# Fitting a helical minibinder to ribonuclease VapC

This site on the bacterial ribonuclease VapC mixes oily side chains with acidic and basic ones, on a surface made mostly of helices and their connecting loops. A binder has to cover the nonpolar parts without stranding the charges beside them.

The target's sequence: MVLVDTSIWIDFLQHPASQHADRLEDLIREHNRATVCGIILQEVLQGIRDRRSYTAAKERLTNLPYLDMNMQVYLEAASLYRSLRAQGITVPSADTSIAALAILNRIPLYTRDRHFGVIAELGGLVLYS

The starting binder, which has 78 residues and reaches the target with two helices: MELTPEQQEIKQRLYRMLLVAIHRGKKEVAREVEEEMRERGVTDPAEIQIAIDIATDAVEAAAIDADERMPEELRRLQ

The predicted pose of the binder on its target:
């Protein structure tokens, strides 16, 4: 399983020539390895203005494997956030929540967002190559 | 409408196939549009991208029509 971040979904949905879009297609087609979480669904869907397009994307994405957040994930996210701030680094709290979910589920995160590279330097987070 | 576990698995498989088909369709029309524009002597990347966006929007419009039919198709499996 691979947790697929918003940045990769945007490539898949909007940039068909992207090699990241091709790699995500392989994850979906081969053994259903692409998973989402609530924050990622929210970030992808909230940017869609057209009602028909929104409804279609919602149905497509909500039928993928889904990982729930829980208290343990948010406590880990808070710990990651505090560790980065102790080093003078601030990233969005959504990013530490997504990273914590991947860490606790022991799955790689597929992303193009540089913030996750910084989070991965703390250890625990594996980035999908 | 409540689906059986088997119907839920079929629904999930159909949406995965739809995601793959949409990506492949957009990728193919983008390639074909770019090739046609180059054959006509168009080299401006912005102009090529506008033509690609028009064509891939058409693929998306057809896919939305398919999504809207999905509830009826799943009902037929019951």
């Amino acid at each position: 399983m691979v947790l697929v971040d918003t940045s990769i979904w945007i490539d898949f949905l909007q940039h068909p020539a992207s090699q990241h879009a091709d790699r995500l297609e392989d994850l979906i087609r081969e053994h259903n390895r692409a998973t989402v979480c609530g924050i990622i669904l929210q970030e992808v869907l909230q940017g869609i203005r057209d009602r028909r397009s929104y409804t279609a994307a919602k149905e497509r994405l909500t039928n993928l494997p889904y990982l729930d957040m829980n208290m343990q994930v948010y406590l880990e996210a808070a710990s990651l956030y505090r560790s980065l701030r102790a080093q003078g680094i601030t990233v969005p709290s959504a990013d530490t929540s997504i990273a914590a979910l991947a860490i606790l589920n022991r799955i790689p995160l597929y992303t193009r967002d540089r913030h996750f590279g910084v989070i991965a330097e703390l250890g625990g987070l594996v980035l999908y190559s | 409408m409540e689906l059986t576990p088997e119907q839920q698995e079929i629904k999930q498989r159909l949406y995965r196939m739809l995601l793959v088909a949409i990506h492949r369709g957009k990728k193919e029309v983008a390639r074909e549009v770019e090739e046609e524009m180059r054959e006509r002597g168009v080299t401006d990347p912005a102009e090529i991208q506008i033509a690609i966006d028009i064509a891939t929007d058409a693929v998306e419009a057809a896919a939305i029509d398919a999504d809207e039919r999905m509830p009826e198709e799943l009902r037929r499996l019951q």

All structures here are computed, as is every verdict on whether a change helps binding, hurts it or makes no difference; nothing is measured. Each trial makes several swaps in the working design, the best binder so far, and they carry forward only if the variant improves on it.

## Around the target's F12 and P16

Trial 1 makes H23V/A63Y/E68K. On the binder's first helix, H23 lies against the target's F12, P16, A21 and E25 and hydrogen-bonds to its D22. On the second, A63 grazes the target's R60 and E68 forms a salt bridge with its R52. With these swaps, the modelled complex seems far more loosely bound. No reliable placement emerges, but valine cannot hydrogen-bond through its side chain, and lysine may be repelled by the target's R52.

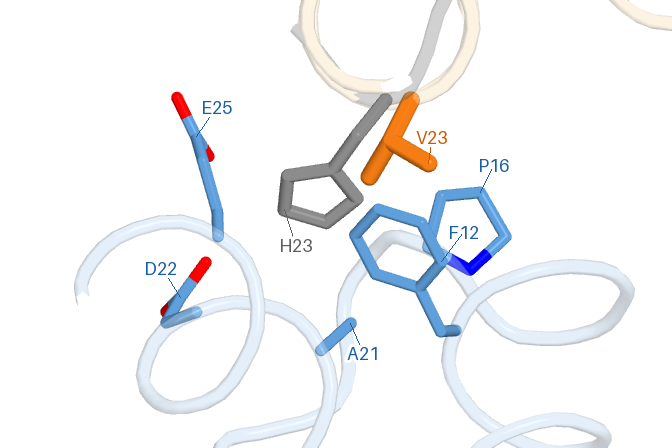
H23V beside the target's F12, P16, A21, D22 and E25, with the old side chain gray, the new one orange and target residues blue. The close-ups each come from a single predicted structure, whose polar contacts are dashed; a bond that most other predictions lack is treated as absent in the text.

Trial 2, K11R/H23F/I64T, changes the same histidine, along with K11, which touches the target's N63, and I64, which rests on its R52 and S53. There is reason to expect that this makes binding much weaker. The binder's position is again uncertain. Phenylalanine keeps a ring but offers nearby acids no polar partner, a possible cost that cannot be separated from the other swaps.

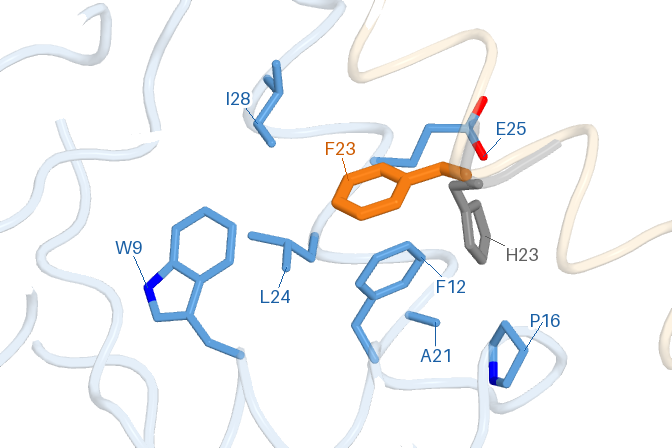
H23F with the target's W9, F12, P16, A21 and E25.

Trial 3 is Q12H/R16F/H23S/R24Y. Besides H23, it replaces Q12, which meets the target's N63; R16, which lies along its I28 and N32; and R24, which pairs with its E25 close to the like-charged R29. Adding these swaps should make binding far weaker. Without a trustworthy pose, one can only suspect that losing both arginines and shortening residue 23 leaves the target's acids poorly served.

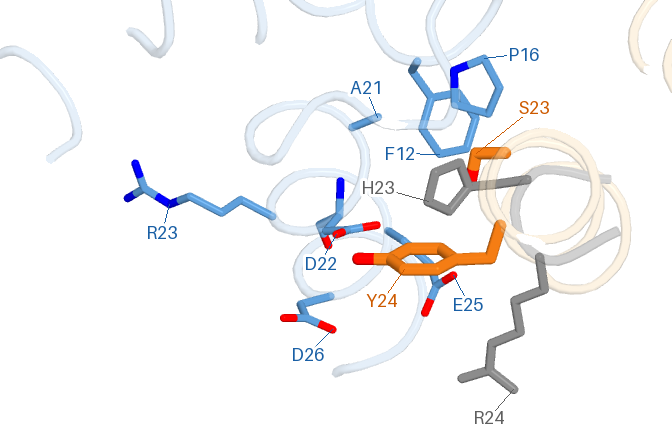
H23S/R24Y laid onto the earlier design's pose, near the target's F12, P16, D22 and E25.

In trial 4, H23K/A30E, the histidine changes together with A30, which just brushes the target's P16. The variant's predicted grip is far looser than before. The model settles on no clear arrangement, so contacts offer no explanation, and neither swap can be blamed individually.

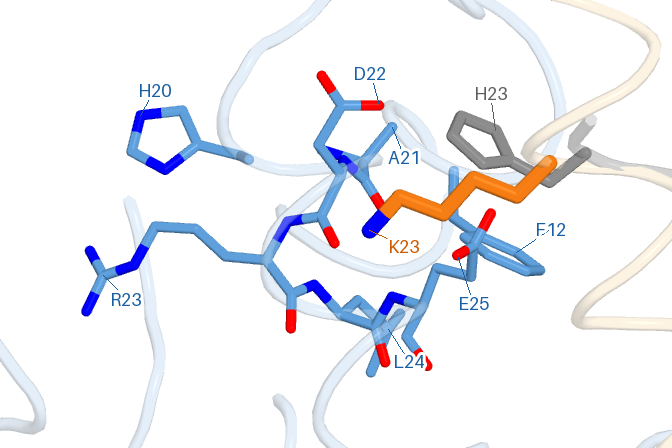
H23K laid onto the earlier design's pose, near the target's F12, A21, D22 and E25.

## Between the target's R60 and its acidic patch

Trial 5 makes K11N/Y15R/L19F. The binder's K11 touches the target's N63, Y15 spreads over its E59, R60 and N63, and L19 nestles against its F12, R60 and L64. What these swaps do, by prediction, is reduce binding. N11 loses steady contact and R15 only skims the target's E59 and N63. F19 reaches the target's W9 and I28, but the binder's I22 and D67 no longer lie against its R60. Poorer coverage of that arginine may be the cost.

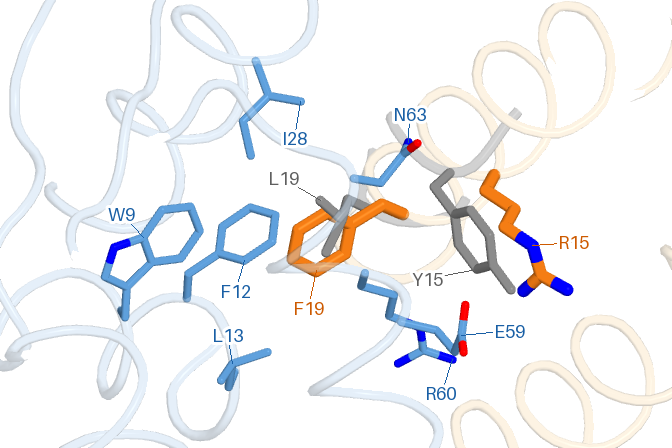
L19F and Y15R among the target's W9, F12, I28, E59, R60 and N63.

Trial 6, H23K/D67T, pairs the histidine swap with a change to D67, which rests on the target's A56 and R60 and forms a salt bridge with the latter. Applied to the working design, it is predicted to favor binding, and both swaps are kept.

K23 retains the histidine's neighbors, forms salt bridges with the target's D22 and E25, and hydrogen-bonds to the backbone of its P16. Lysine plausibly suits this spot because its hydrocarbon stem covers nonpolar surface while its tip reaches the acids. T67 touches the target's A56 and E59 and hydrogen-bonds to its R60. Since H23K also appears in trial 4, its effect evidently depends on the accompanying swap.

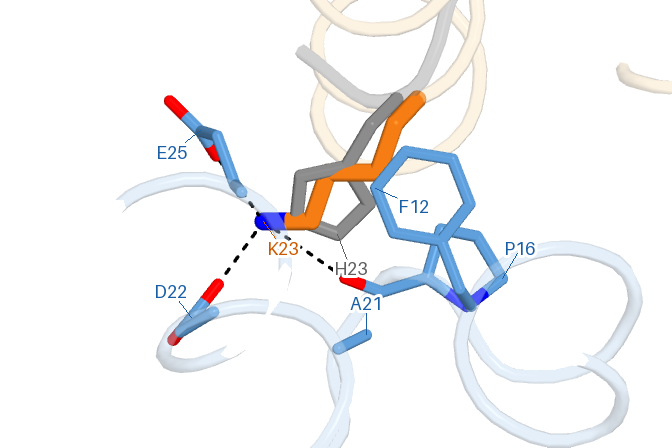
H23K among the target's F12, P16, A21, D22 and E25.

Trial 7 is R24I/K26Q/D65E. The binder's R24 pairs with the target's E25, K26 leans on its P16, and D65 pairs with its R52. With these swaps, the computed complex seems much more loosely bound, and its geometry is unresolved. Removing positive charge near the target's acidic patch is a plausible cause.

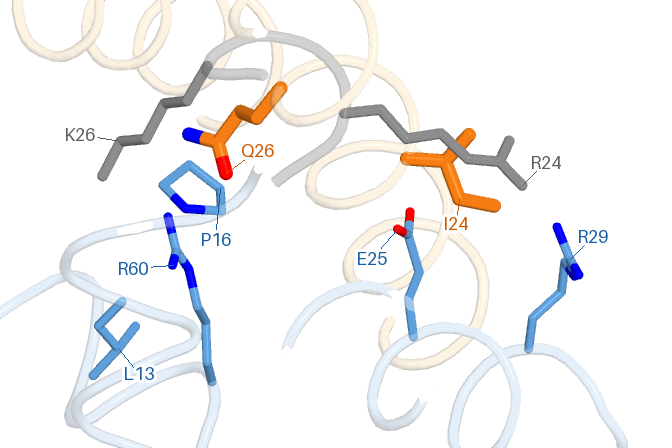
R24I/K26Q with the target's L13, P16, E25, R29 and R60.

## The target helix from R52 to N63

Trial 8 makes Y15M/I64V/R69K/M70I. Y15 covers the target's E59, R60 and N63, I64 now touches its R52, S53 and A56, and R69 and M70 make no lasting contact. There is reason to expect stronger binding, so all four swaps join the working design.

M15 keeps the tyrosine's partners, V64 keeps the target's R52 and A56, and K69 and I70 remain out of contact. The binder's K11 gains a salt bridge to the target's E59. Slimmer side chains may let the helices seat better, though no single swap can claim the gain.

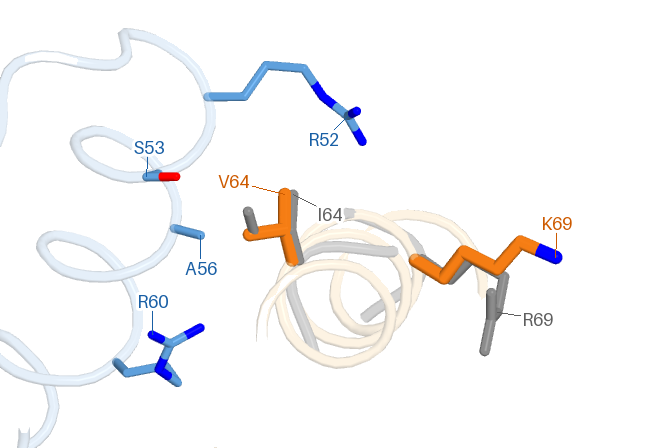
I64V and R69K, with the target's R52, S53, A56 and R60.

Trial 9, K11H/L19E/I22D, replaces the lysine paired with the target's E59, the leucine against its F12, R60 and L64, and the isoleucine on its R60. Adding these swaps should make binding much weaker. No dependable pose results. Acids might seem natural partners for an arginine, but here they replace oily side chains, and stripping their water away is probably costly.

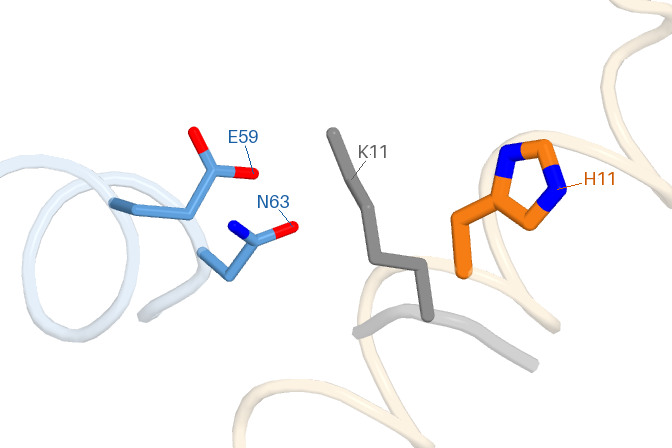
K11H laid onto the earlier design's pose, beside the target's E59 and N63.

Trial 10 is K27M/D65E/T67W/E68Y. K27 lies on the target's P16 and A17 and pairs with its D22. D65 and E68 both pair with its R52, while T67 meets its A56, E59 and R60. This variant's modelled grip is far looser than before. E65 preserves its salt bridge, but M27 and Y68 offer only nonpolar contact, and W67 touches just the target's E59. The lost charge pairs and the lost hydrogen bond at 67 probably outweigh any benefit from added bulk.

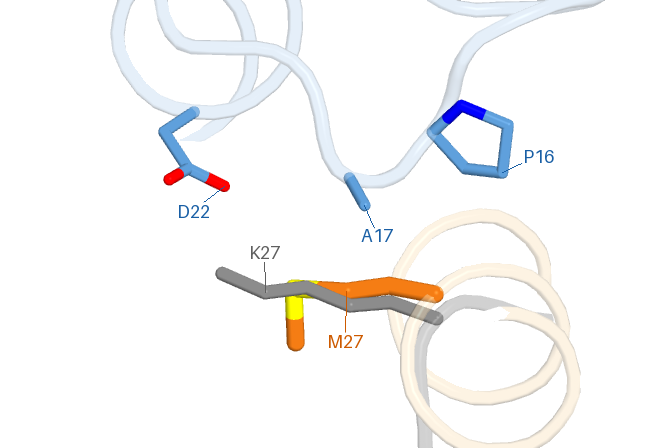
K27M beside the target's P16, A17 and D22.

Trial 11, Q12L/T67Q, alters the glutamine against the target's N63 and the threonine hydrogen-bonded to its R60. What this does, in the prediction, is leave binding about as it was, so the working design stays. Q67 hydrogen-bonds to the target's E59, R60 and A56 backbone, while L12 hardly reaches its N63 and the binder's L18 slips off its R60. Gains and losses may cancel.

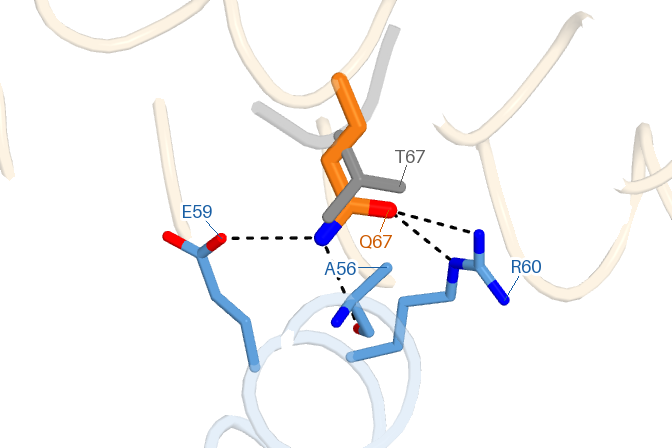
T67Q with the target's A56, E59 and R60.

Trial 12 makes R16H/V64Y/E68D. At this stage R16 touches the target's N32 and L64, V64 sits on its R52 and A56, and E68 pairs with its R52. Applied to the working design, the set is expected to disfavor binding. H16 gains hydrogen bonds to the target's N32 and N63, and Y64 to its S53. However, the shorter D68 loses contact, and the salt bridges from the binder's D65 and K11 disappear. The new hydrogen bonds apparently do not repay those losses.

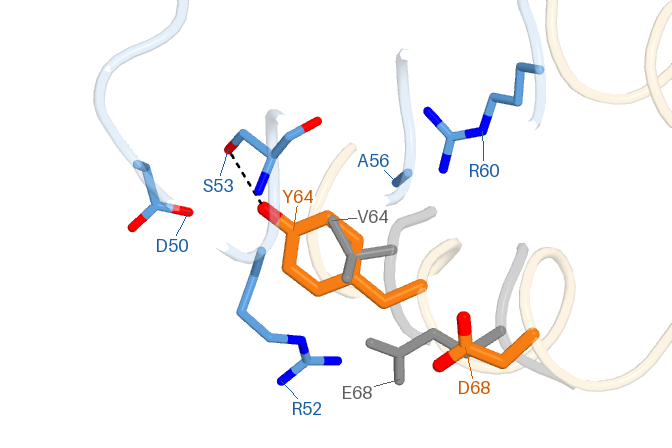
V64Y/E68D near the target's D50, R52, S53, A56 and R60.

Trial 13 is Q12N/M15Q/L74F. Q12 meets the target's N63, M15 covers its E59, R60 and N63, and L74 has no steady partner on the target. With these swaps, the predicted complex seems far more loosely bound. N12 holds its contact and F74 makes none, but Q15 retains only the target's N63. As with arginine in trial 5, a polar residue at 15 seems poor at covering the hydrocarbon stems of the target's E59 and R60.

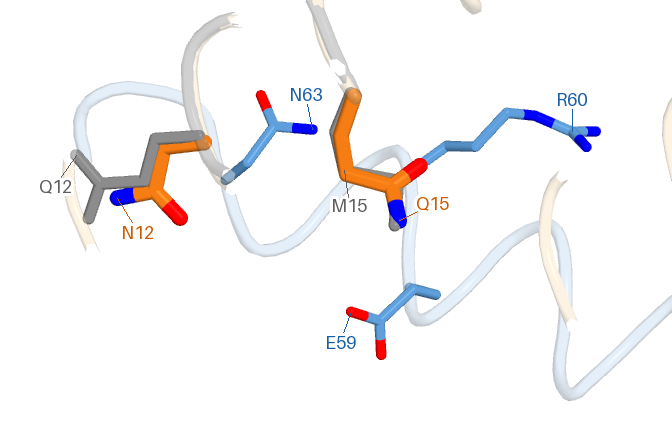
M15Q and Q12N beside the target's E59, R60 and N63.

## The edges of the interface

Trial 14 makes K11E/R16H/A63L/E68K. K11 pairs with the target's E59 and E68 with its R52, R16 touches its N32 and L64, and A63 grazes its R60. There is reason to expect much weaker binding. The model cannot place the binder with confidence, perhaps because the charge reversals at 11 and 68 turn attraction into repulsion.

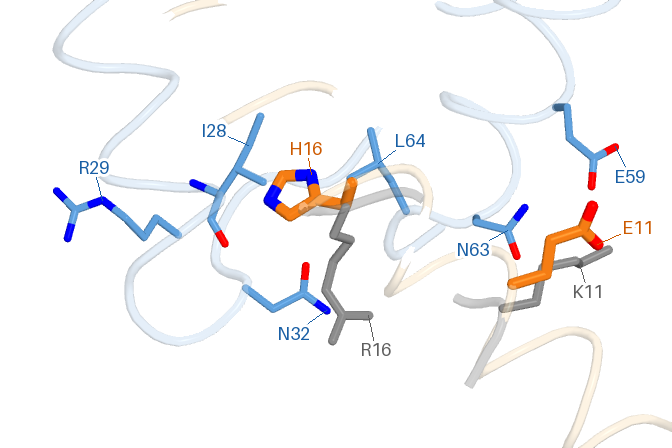
R16H and K11E laid onto the earlier design's pose, near the target's I28, N32, E59, N63 and L64.

Trial 15, A30E/E34L/T56F, changes three binder residues that currently have no steady contact with the target. Adding these swaps should make binding tighter, and they are carried forward. F56 settles against the target's P16, E30 brushes its P16 and A17, and L34 stays clear. Aromatic rings pair well with proline, making F56 an appealing explanation, though it is not tested alone. A30E, also present in trial 4, is evidently acceptable in this setting.

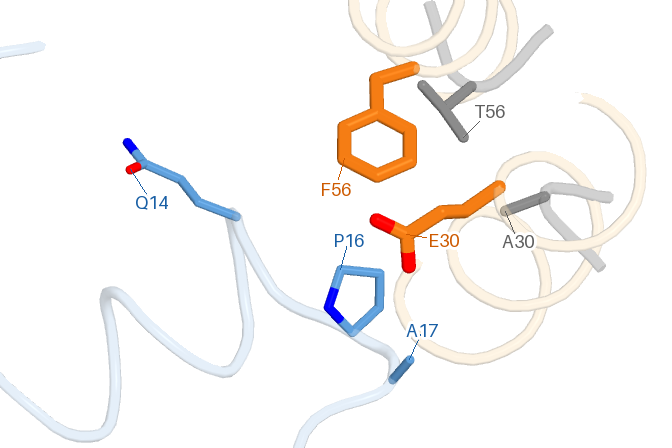
T56F and A30E near the target's Q14, P16 and A17.

Trial 16 is V64T/D65V. V64 rests on the target's R52 and A56, and D65 forms a salt bridge with its R52. The variant's computed grip is about as tight as before, and it is not adopted. T64, similar in shape to valine, keeps the same neighbors. V65 only skims the target's R52, but the binder's E68 now also lies against that arginine, which may compensate.

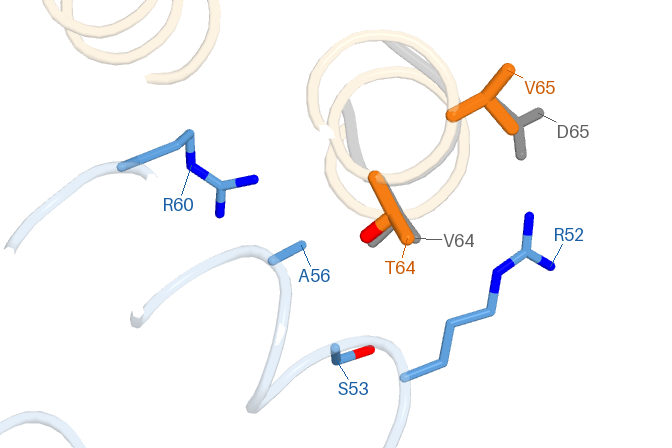
V64T/D65V beside the target's R52, S53, A56 and R60.

Trial 17 makes R16H/E60Y/D65Q. R16 lies along the target's I28, N32 and L64, while the binder's E60 pairs with the target's R60 and D65 with its R52. What these swaps are predicted to do is greatly reduce binding, and no reliable pose remains. Since trial 16 tolerates losing the charge at 65, suspicion falls more on positions 16 and 60.

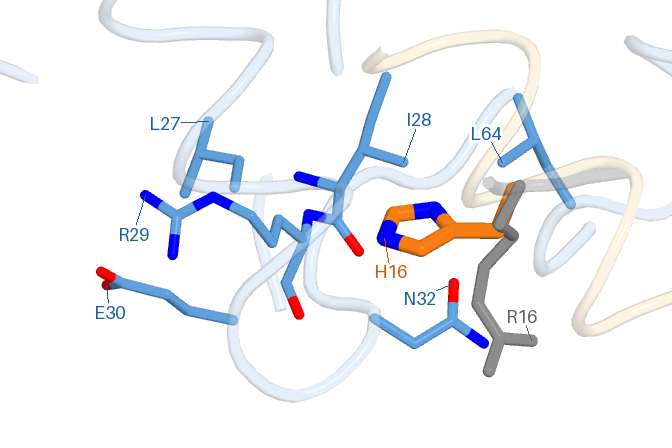
R16H laid onto the earlier design's pose, near the target's I28, R29, N32 and L64.

## What this target wants from a binder

The best design comes from trial 15 and combines Y15M/H23K/A30E/E34L/T56F/I64V/D67T/R69K/M70I. It is predicted to bind far better than the start, with a confidently modelled interface.

Its sequence: MELTPEQQEIKQRLMRMLLVAIKRGKKEVEREVLEEMRERGVTDPAEIQIAIDIAFDAVEAAAVDATEKIPEELRRLQ

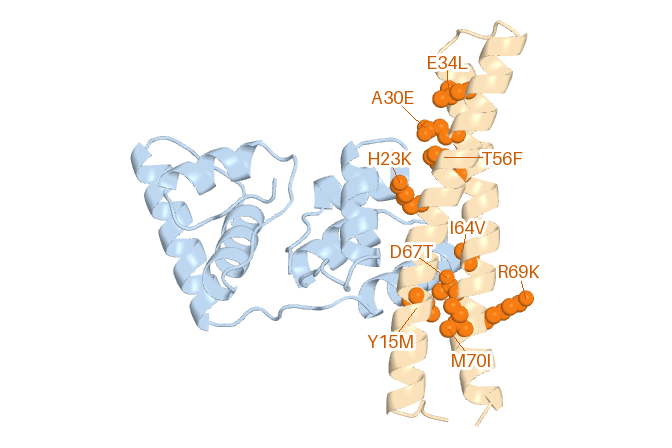
The final complex, with the target pale blue, the binder pale orange and side chains that differ from the start as orange spheres.

The predictions favor a nonpolar center on the binder's first helix. M15, L18, L19 and I22 gather around the target's R60, with L19 also reaching its F12 and L64, and V20 covering its I28. On the second helix, F56 rests against the target's P16.

Around that center, they favor long, complementary charged side chains. The binder's K23, R24 and K27 serve the target's D22 and E25, and K11 meets its E59. The binder's E60 and E68 pair with the target's R60 and R52, respectively. Compact valine or threonine suits position 64, neutral hydrogen-bonding threonine or glutamine suits 67, and the acid at 65 appears dispensable.

The predictions argue against polar residues at 15, 19 or 22, uncharged replacements at 23, large aromatics at 64 or 67, and reversed charges at 11 or 68. Every variant that replaces R16 or E68 also fares worse. Because all swaps are made in groups, these preferences are inferences about combinations, and a swap that accompanies a loss in one setting can belong to a gain in another.